The target is the ribonuclease VapC from Cyanophyceae.

Target sequence: MKALFDTNILVSAMIEAHPNHAISLPWIQRVRNKSISGYISTHSIAELYAVITRLPLPKPLSTQQVHDIIINNLESFHTVDLESADYLQVLKNVTHLNITGGGIYDAIIAQTAIKANVDILLTFNSKHFIRLGKHIAQLVKDPSVWKDIN

Starting minibinder sequence: SDSLDSLRLKRRAREVILERLEALADEHGGSGGQVFEDFAEAAVKAKDILLTRNDEEETARADALNANGESVLAMILPIEELEQQ

Folding the sequences together gives this model.
Amino acid sequence: MKALFDTNILVSAMIEAHPNHAISLPWIQRVRNKSISGYISTHSIAELYAVITRLPLPKPLSTQQVHDIIINNLESFHTVDLESADYLQVLKNVTHLNITGGGIYDAIIAQTAIKANVDILLTFNSKHFIRLGKHIAQLVKDPSVWKDIN
Amino acid sequence: SDSLDSLRLKRRAREVILERLEALADEHGGSGGQVFEDFAEAAVKAKDILLTRNDEEETARADALNANGESVLAMILPIEELEQQ
Repeated sequence: MKALFDTNILVSAMIEAHPNHAISLPWIQRVRNKSISGYISTHSIAELYAVITRLPLPKPLSTQQVHDIIINNLESFHTVDLESADYLQVLKNVTHLNITGGGIYDAIIAQTAIKANVDILLTFNSKHFIRLGKHIAQLVKDPSVWKDIN
Repeated sequence: SDSLDSLRLKRRAREVILERLEALADEHGGSGGQVFEDFAEAAVKAKDILLTRNDEEETARADALNANGESVLAMILPIEELEQQ
């Protein structure tokens, strides 16, 4: 099974104190043990850094600590590059749907899922992706309410 | 007495943290911004449980749920450090 991980799933799995950590951690572990093939957008590398460095923690993580967290967790993932044509398609899609601000980042993640031909898009934010179209909506799985039948 | 002063301090800290988390969520947007909303929702649940205790059975249930909410608050900077920023 090929699974694309959104930014929220990745942060929740990487940060122990995240309220959904217990739900997300097993999914990263499945990627590490190769029982599923994990995918991320290269855009997610930048978004992970931006989010994790701004978490209001009692003891802030240094930029080097954030770098190491990201690199160590990405080691098991396939990273999917997007070309300029992919970004222009994203721009067309968000313009048609009147999506603004950070909604474009979700559209980039969705475009990555199409490019990599994944089986599922793992996210806690289903409505952010369902609005992007039928074929994205068919891929969306929220691990808080969906269980892999096993 | 000491529990009243402690509750007022925790409520003030929660209000500052929620305002900051909401600002971060609005700034980032998308799936990344939702991370900050997830922490904000956990902090709200802890507040609601503490405010609704009326009997011993509800108190025991609230204490169990509060342990999860206090874990979230324990990750967030003390109010003194937040006020210095």

All structures here are computed rather than measured, as is every verdict on whether a swap strengthens, weakens or preserves binding.

What happens when the binder changes phenylalanine 36 to tyrosine, phenylalanine 39 to leucine and isoleucine 76 to methionine? Phe36 rests on target Val51, Arg54 and Leu55, Phe39 covers target Ala17, His18 and Pro19, and Ile76 grazes target Pro56 and Pro58.

The mutant is predicted to bind more weakly and cannot be placed reliably. Disturbing both aromatic contacts may be responsible. The starting design remains the parent sequence.

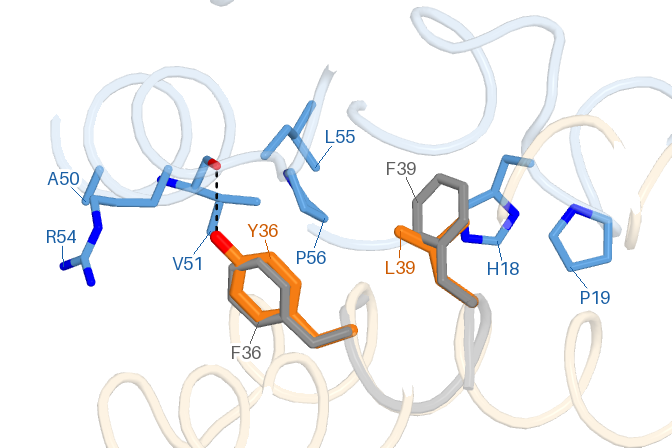
Phenylalanine 36 to tyrosine and phenylalanine 39 to leucine, with old side chains gray, new ones orange and target residues, including His18 and Val51, blue. Only one of the repeated predictions is pictured each time, with dashes for its possible hydrogen bonds; a bond that most other predictions lack is treated as absent in the text.

How does the binder respond to leucine 24 to valine, valine 35 to asparagine and alanine 42 to serine? Leu24 touches target Arg54, Val35 sits against target Asn8, Val11 and Val51, and Ala42 meets target Pro19.

It comes out behind in the prediction, with no dependable bound structure. Polar side chains probably suit the target's valines and proline poorly.

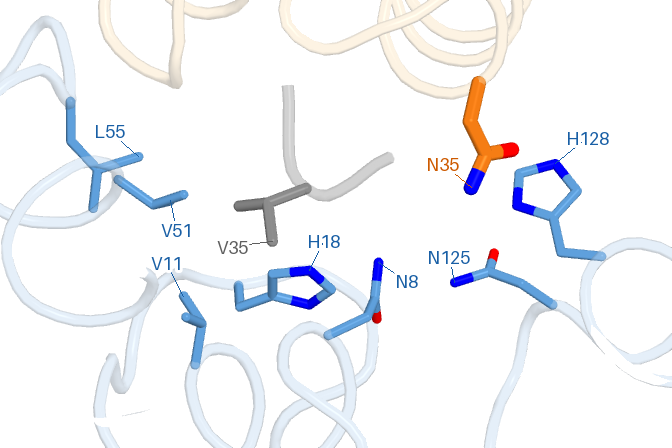
Valine 35 to asparagine, overlaid on the parent's pose, near target Asn8, Val11 and Val51.

What follows from glycine 29 to asparagine, glutamine 34 to serine and alanine 74 to methionine? Binder Gln34 leans on target Asn125, while Gly29 only skims target Glu47 and Gly102, and Ala74 target Pro58.

The swaps are predicted to be deleterious. The binder's placement is uncertain, though serine may be too short to replace glutamine's contact.

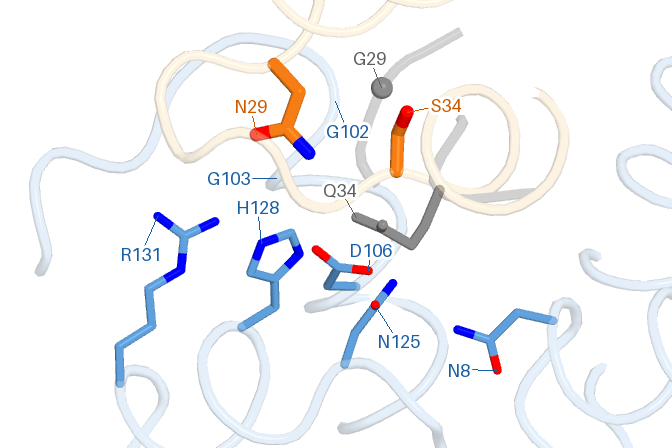
Glutamine 34 to serine and glycine 29 to asparagine, near target Asn125 and Gly102.

How do leucine 21 to valine and valine 35 to isoleucine fare? Binder Leu21 contacts target Pro56, and Val35 target Asn8, Val11 and Val51.

The mutant ranks lower and yields no trustworthy complex. Both positions stay hydrophobic, which suggests that shape matters at one or both.

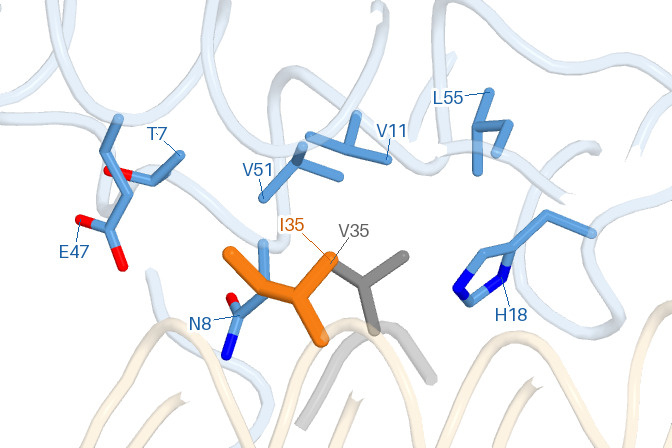
Valine 35 to isoleucine beside target Asn8, Val11 and Val51.

What about aspartate 5 to threonine, histidine 28 to phenylalanine and glycine 32 to alanine? Binder Asp5 has no lasting target contact, His28 lies on target Ala50 and Val51, and the Gly32 backbone hydrogen-bonds to target Glu47.

This mutant is predicted to bind more tightly and becomes the parent sequence. The binder shifts, Phe28 additionally reaches target Arg54, and Ala32 rests against target Glu47. Binder Ser31 gains a hydrogen bond to target Asn125 but loses its bond to the target Thr7 backbone and its packing with target Asp6. The new seating may help, but no swap can be singled out.

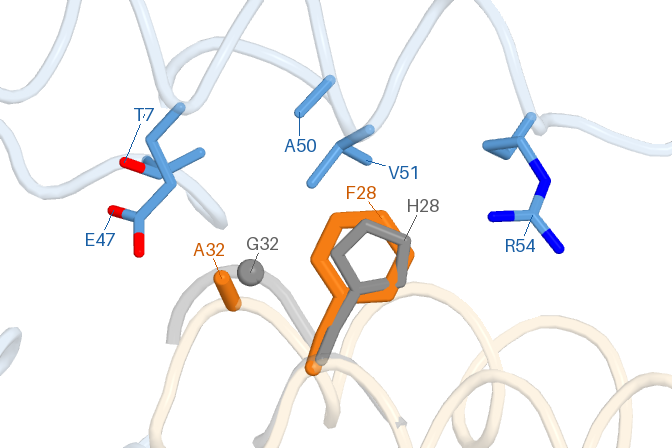
Histidine 28 to phenylalanine and glycine 32 to alanine, near target Glu47, Val51 and Arg54.

What is the effect of aspartate 2 to asparagine, glutamine 34 to asparagine and alanine 42 to leucine? Binder Asp2 has no regular target partner, Gln34 touches target Asn125, and Ala42 target Pro19.

The combination is predicted to weaken binding. Without a reliable structure, contacts cannot explain why.

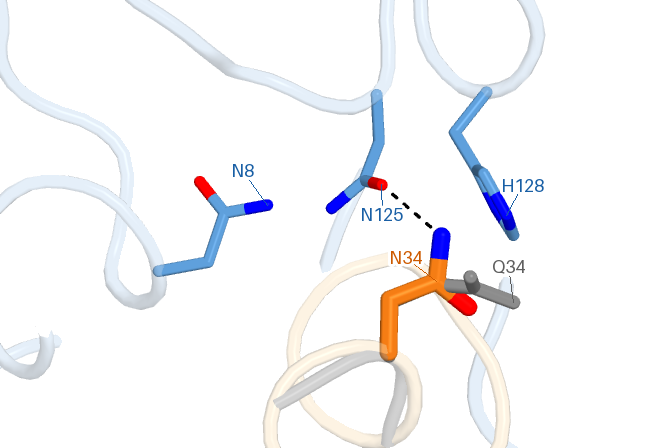
Glutamine 34 to asparagine near target Asn8, Asn125 and His128.

What if glutamine 34 to asparagine and alanine 42 to leucine come instead with serine 71 to valine? Binder Ser71, in a loop, makes no consistent target contact.

The mutant comes out far ahead in the prediction, and all three swaps enter the parent sequence. Asn34 hydrogen-bonds to target Asn125 and His128, Leu42 stays on target Pro19, and Val71 reaches target Pro58. As the binder resettles, its Ser31 gains hydrogen bonds to target Asn8, Asn125 and His128, though some contacts elsewhere lapse. The contrast with the previous mutant points to valine's nonpolar contact, to keeping binder Asp2, or to both.

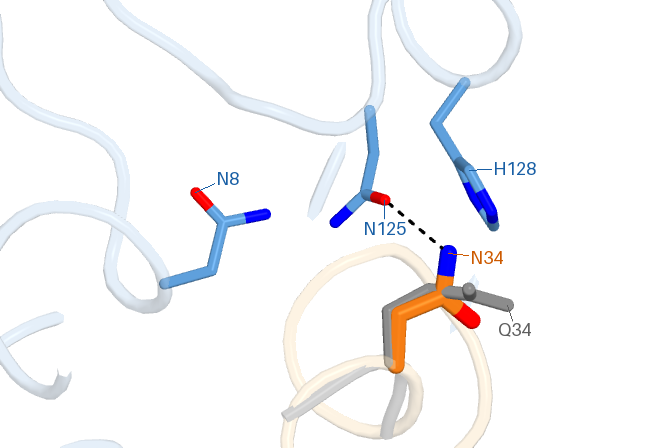
Glutamine 34 to asparagine in this mutant, with target Asn8, Asn125 and His128.

Where do glycine 30 to phenylalanine, alanine 32 to phenylalanine and leucine 73 to methionine leave the binder? Gly30 brushes target Gly102, Gly103, Asp106 and His128, Ala32 now touches target Thr7, and Leu73 target Pro56.

It is predicted to bind much more weakly. Phe30 meets target Gly102, Phe32 spreads to target Glu47 and Val51, and Met73 keeps leucine's contact. However, Ser31 loses hydrogen bonds to target Asn8, Asn125 and His128, perhaps dislodged by the flanking rings.

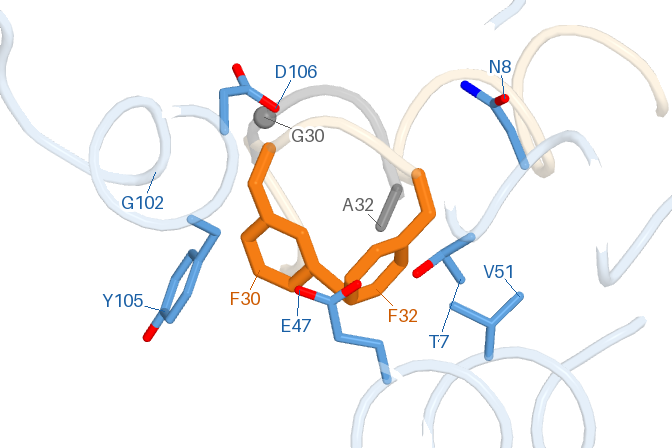
Glycine 30 and alanine 32 to phenylalanine, near target Thr7, Glu47 and Gly102.

What comes of leucine 21 to methionine with alanine 74 to leucine? Both binder residues engage target Pro56, Leu21 by packing and Ala74 through a hydrogen bond between backbones.

The mutant ranks far lower. Met21 preserves its contact, but Leu74 lies against target Pro58 without the backbone bond, and binder Leu24 and Phe39 lose packing. The strand carrying position 74 may sit less well against the target loop.

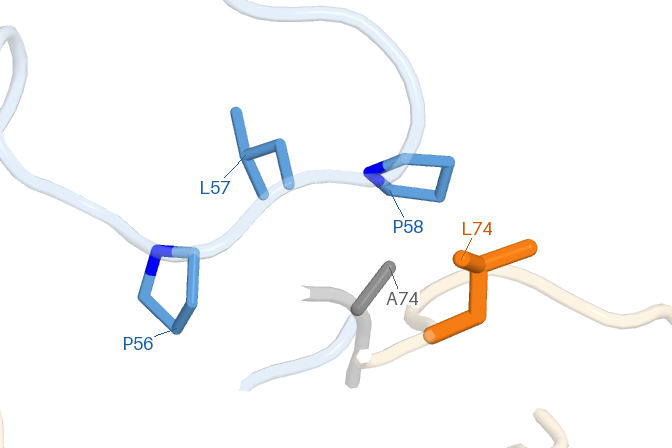
Alanine 74 to leucine beside target Pro56, Leu57 and Pro58.

How does pairing arginine 20 to lysine with phenylalanine 28 to histidine turn out? Binder Arg20 has no stable target contact, while Phe28 covers target Ala50 and Val51.

The pair is predicted to be neutral and is not kept. His28 covers the same residues, so either ring seems adequate here.

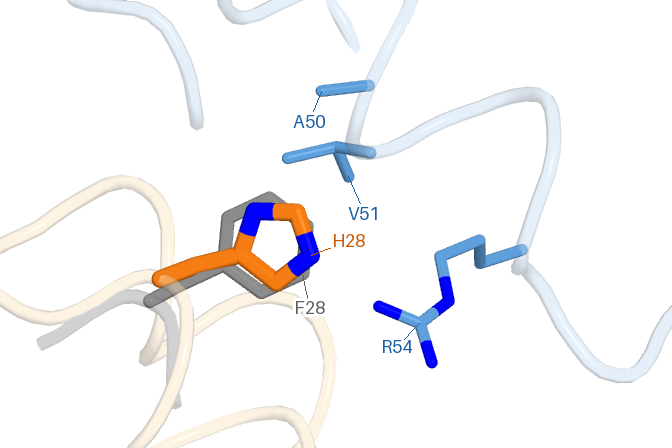
Phenylalanine 28 to histidine near target Ala50, Val51 and Arg54.

What do leucine 21 to serine, serine 31 to asparagine and phenylalanine 36 to leucine do? Binder Leu21 touches target Pro56, Ser31 hydrogen-bonds to target Asp6, Asn8, Asp106, Asn125 and His128, and Phe36 spans target Val51, Arg54 and Leu55.

They are predicted to weaken binding greatly. Ser21 lets go of the target, Asn31 lacks the bonds to target Asn8 and His128, and Leu36 retains only target Leu55. Binder Glu27 also loses its salt bridge. Thinner packing and a disrupted polar network probably share the blame.

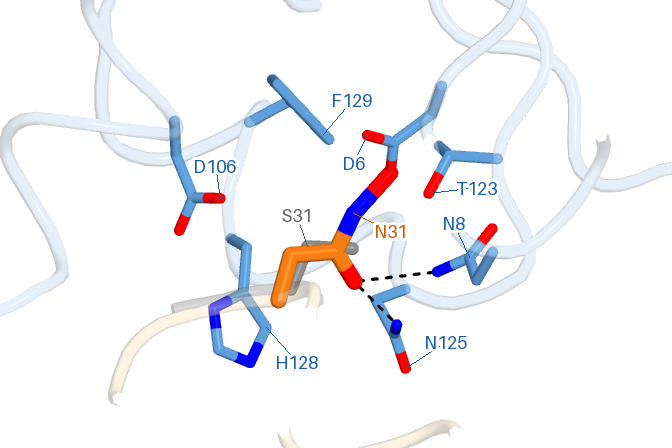
Serine 31 to asparagine among target Asp6, Asn8, Asp106 and Asn125.

How does a mutant with phenylalanine 36 to tyrosine and leucine 42 to methionine compare? Binder Phe36 lies across target Val51, Arg54 and Leu55, and Leu42 on target Pro19.

It comes out behind in the prediction. Those contacts survive, and Tyr36 adds a hydrogen bond to the target Val51 backbone. Yet Ser31 loses its bond to target His128 and Phe39 leaves target Ala17, which may outweigh the gain.

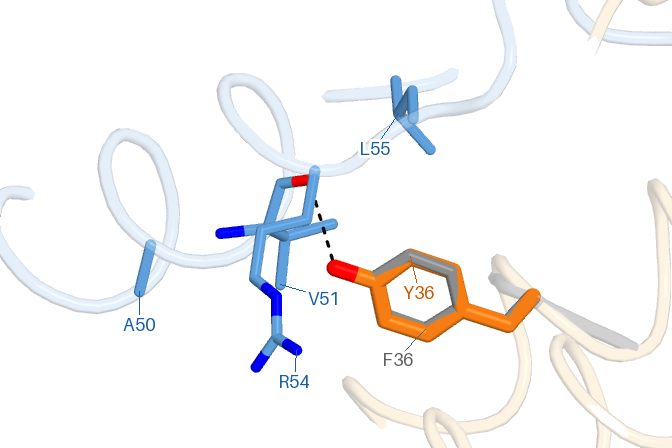
Phenylalanine 36 to tyrosine beside target Val51, Arg54 and Leu55.

What results from serine 31 to tyrosine, asparagine 34 to glutamate and valine 35 to glutamate? Binder Ser31 and Asn34 form the hydrogen bonds around target Asn125 and His128, and Val35 adjoins target Asn8, Val11 and Val51.

The swaps are predicted to be strongly deleterious, and no convincing complex emerges. Tyrosine is probably too large for serine's niche, while the glutamates bring negative charge near target aspartates and valines.

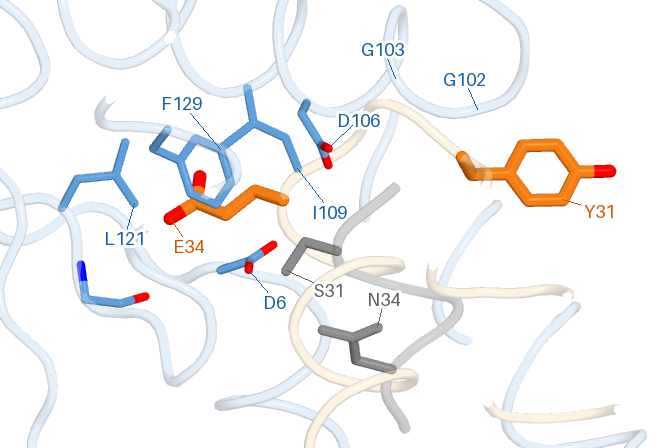
Serine 31 to tyrosine and asparagine 34 to glutamate, overlaid on the parent's pose, near target Asp6, Asp106 and Phe129.

What happens with glycine 30 to tyrosine and alanine 32 to lysine? Binder Gly30 lightly contacts the area around target Gly102, and Ala32 rests on target Thr7.

The mutant ranks lower. Tyr30 meets target Gly102, Gly103 and His128, and Lys32 forms a salt bridge with target Glu47. Ser31 gains a bond to target Asp106 but loses bonds to target Asn8, Asn125 and His128, again suggesting that bulky neighbors unsettle it.

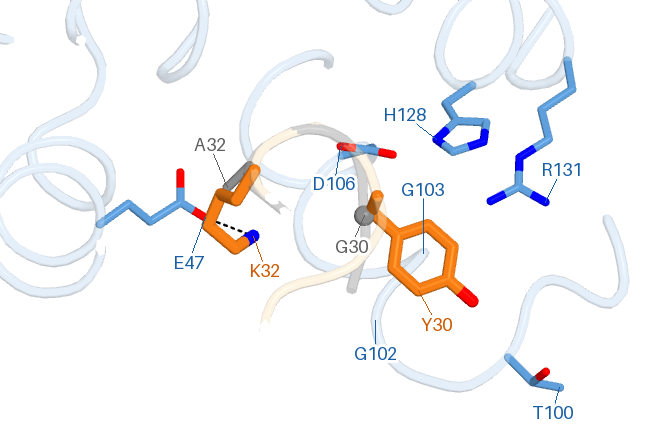
Glycine 30 to tyrosine and alanine 32 to lysine, near target Glu47, Gly102 and His128.

How do leucine 24 to methionine, alanine 32 to glycine and alanine 74 to arginine affect the binder? Leu24 touches target Arg54, Ala32 target Thr7, and Ala74 bonds to the target Pro56 backbone.

Predicted binding is about unchanged, so the parent sequence stays. Met24 keeps leucine's contact, the Gly32 backbone bonds to target Glu47, and Ser31 rearranges its bonds. Arg74 retains alanine's backbone bond and adds one to the target Pro58 backbone, so a long side chain seems tolerable when the backbones stay paired.

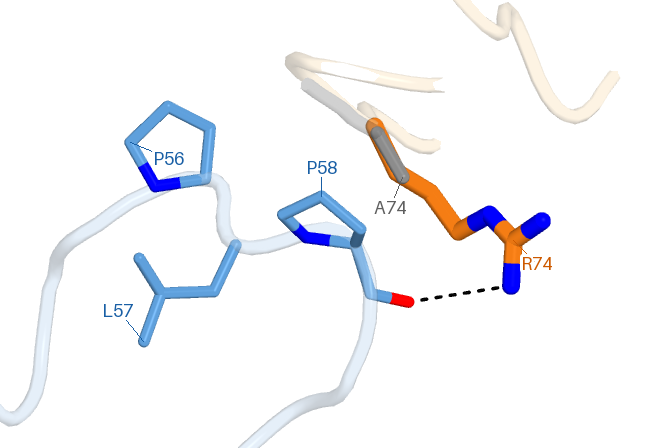
Alanine 74 to arginine beside target Pro56, Leu57 and Pro58.

What about leucine 21 to valine, phenylalanine 28 to threonine and alanine 32 to leucine? Binder Leu21 meets target Pro56, Phe28 target Ala50 and Val51, and Ala32 target Thr7.

This mutant is predicted to bind far more weakly. Leu32 extends to target Glu47 and Val51, but Val21 and Thr28 scarcely reach the target. Shortening them probably deprives the binder's first helix of support.

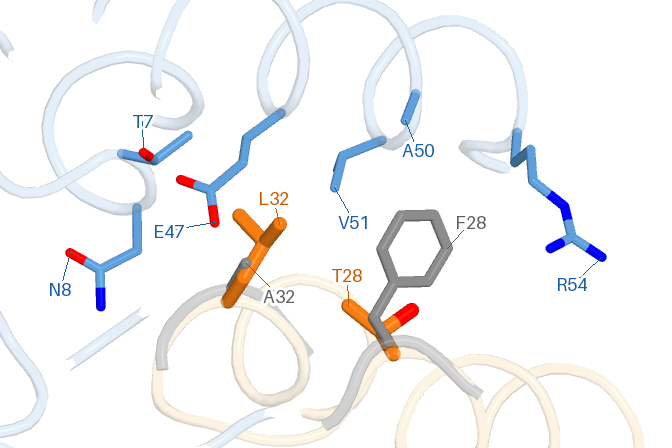
Alanine 32 to leucine and phenylalanine 28 to threonine, near target Thr7, Ala50 and Val51.

What follows from leucine 24 to aspartate with valine 72 to phenylalanine? Binder Leu24 lies along target Arg54, and Val72 grazes target Pro58.

The mutant falls far behind in the prediction, and its placement is unresolved. Despite its complementary charge, aspartate may be unable to replace leucine's packing along arginine, though the new ring could also interfere.

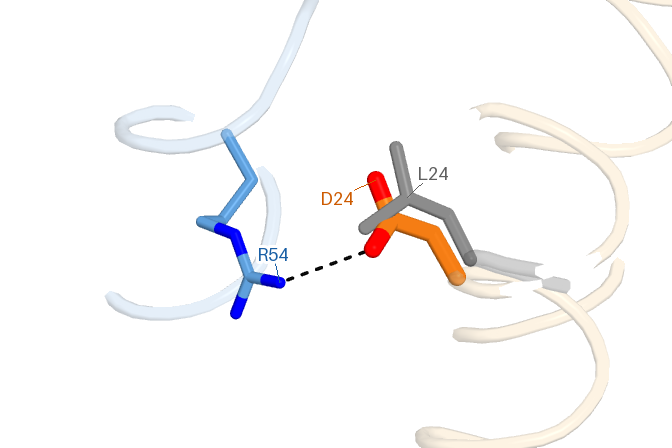
Leucine 24 to aspartate beside target Arg54.

What is the effect of leucine 9 to methionine and leucine 50 to arginine? These binder residues, in the first helix and first strand respectively, make no sustained target contact.

The swaps are predicted to be beneficial and join the parent sequence. Neither new residue engages the target, so contacts do not explain the gain.

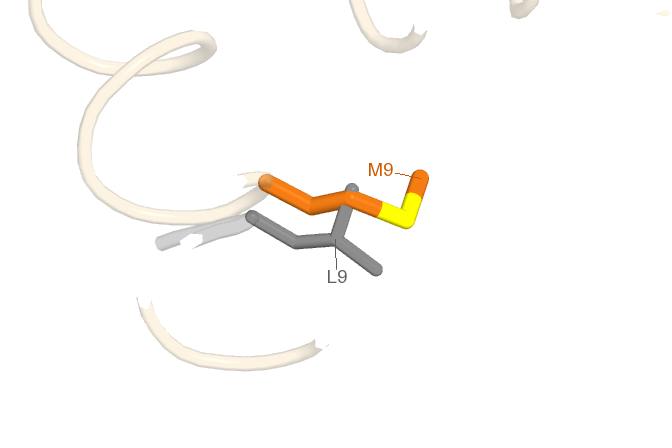
Leucine 9 to methionine, with no target residue near enough to draw.

How do glutamate 27 to aspartate, glycine 30 to serine and leucine 73 to aspartate fare? Binder Glu27 forms a salt bridge with target Arg54, Gly30 skims the area around target Gly102, and Leu73 covers target Pro56.

The mutant ranks much lower. Ser30 hydrogen-bonds to target Glu47, but Asp27 seems too short for the salt bridge, and Asp73 sets a charge against the nonpolar proline, probably at a cost.

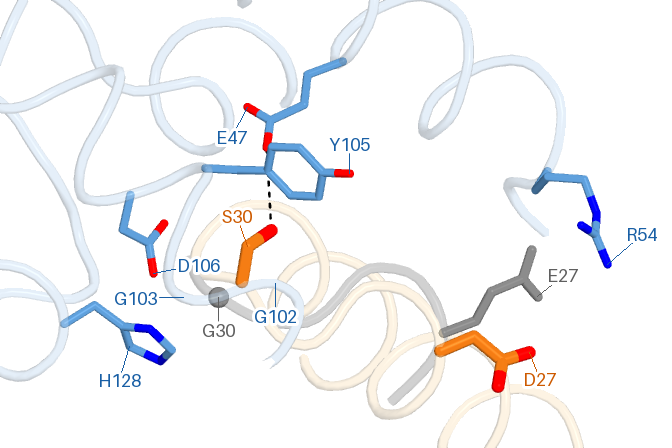
Glycine 30 to serine and glutamate 27 to aspartate, near target Glu47, Arg54 and Gly102.

The best design overall is the mutant that added Met9 and Arg50 to the earlier Thr5, Phe28, Ala32, Asn34, Leu42 and Val71. It is predicted to bind far more tightly than the starting design, with a confidently modelled interface.

Final sequence: SDSLTSLRMKRRAREVILERLEALADEFGGSAGNVFEDFAELAVKAKDIRLTRNDEEETARADALNANGEVVLAMILPIEELEQQ

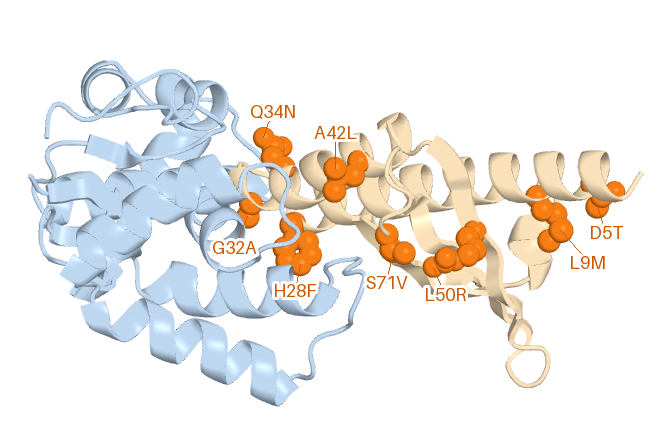
The final complex, with the target pale blue, the binder pale orange and side chains that differ from the start as orange spheres.

Against this target, the predictions favor compact polar residues at the start of the binder's second helix: Ser31 among target Asp6, Asn8, Asp106, Asn125 and His128, with Asn34 alongside. They favor small neighbors too, glycine at 30 and alanine or glycine at 32.

Around that center, they favor well-fitted, mostly nonpolar packing. Binder Val35, Phe36 and a ring at 28 surround target Val51, while Leu24 and the Glu27 salt bridge hold target Arg54. Binder Phe39 and Leu42 cover the target loop from Ala17 to Pro19, where binder Asp38 adds a hydrogen bond. Binder Leu21, Val71, Leu73 and the Ala74 backbone engage the target loop from Pro56 to Pro58.

Because the swaps came in groups, these preferences are inferences. Taken together, the predictions argue against adding bulk at binder positions 30 to 32, shortening the first helix's contact residues, placing tyrosine at 36, or putting polar groups on nonpolar patches, even when such swaps create new contacts.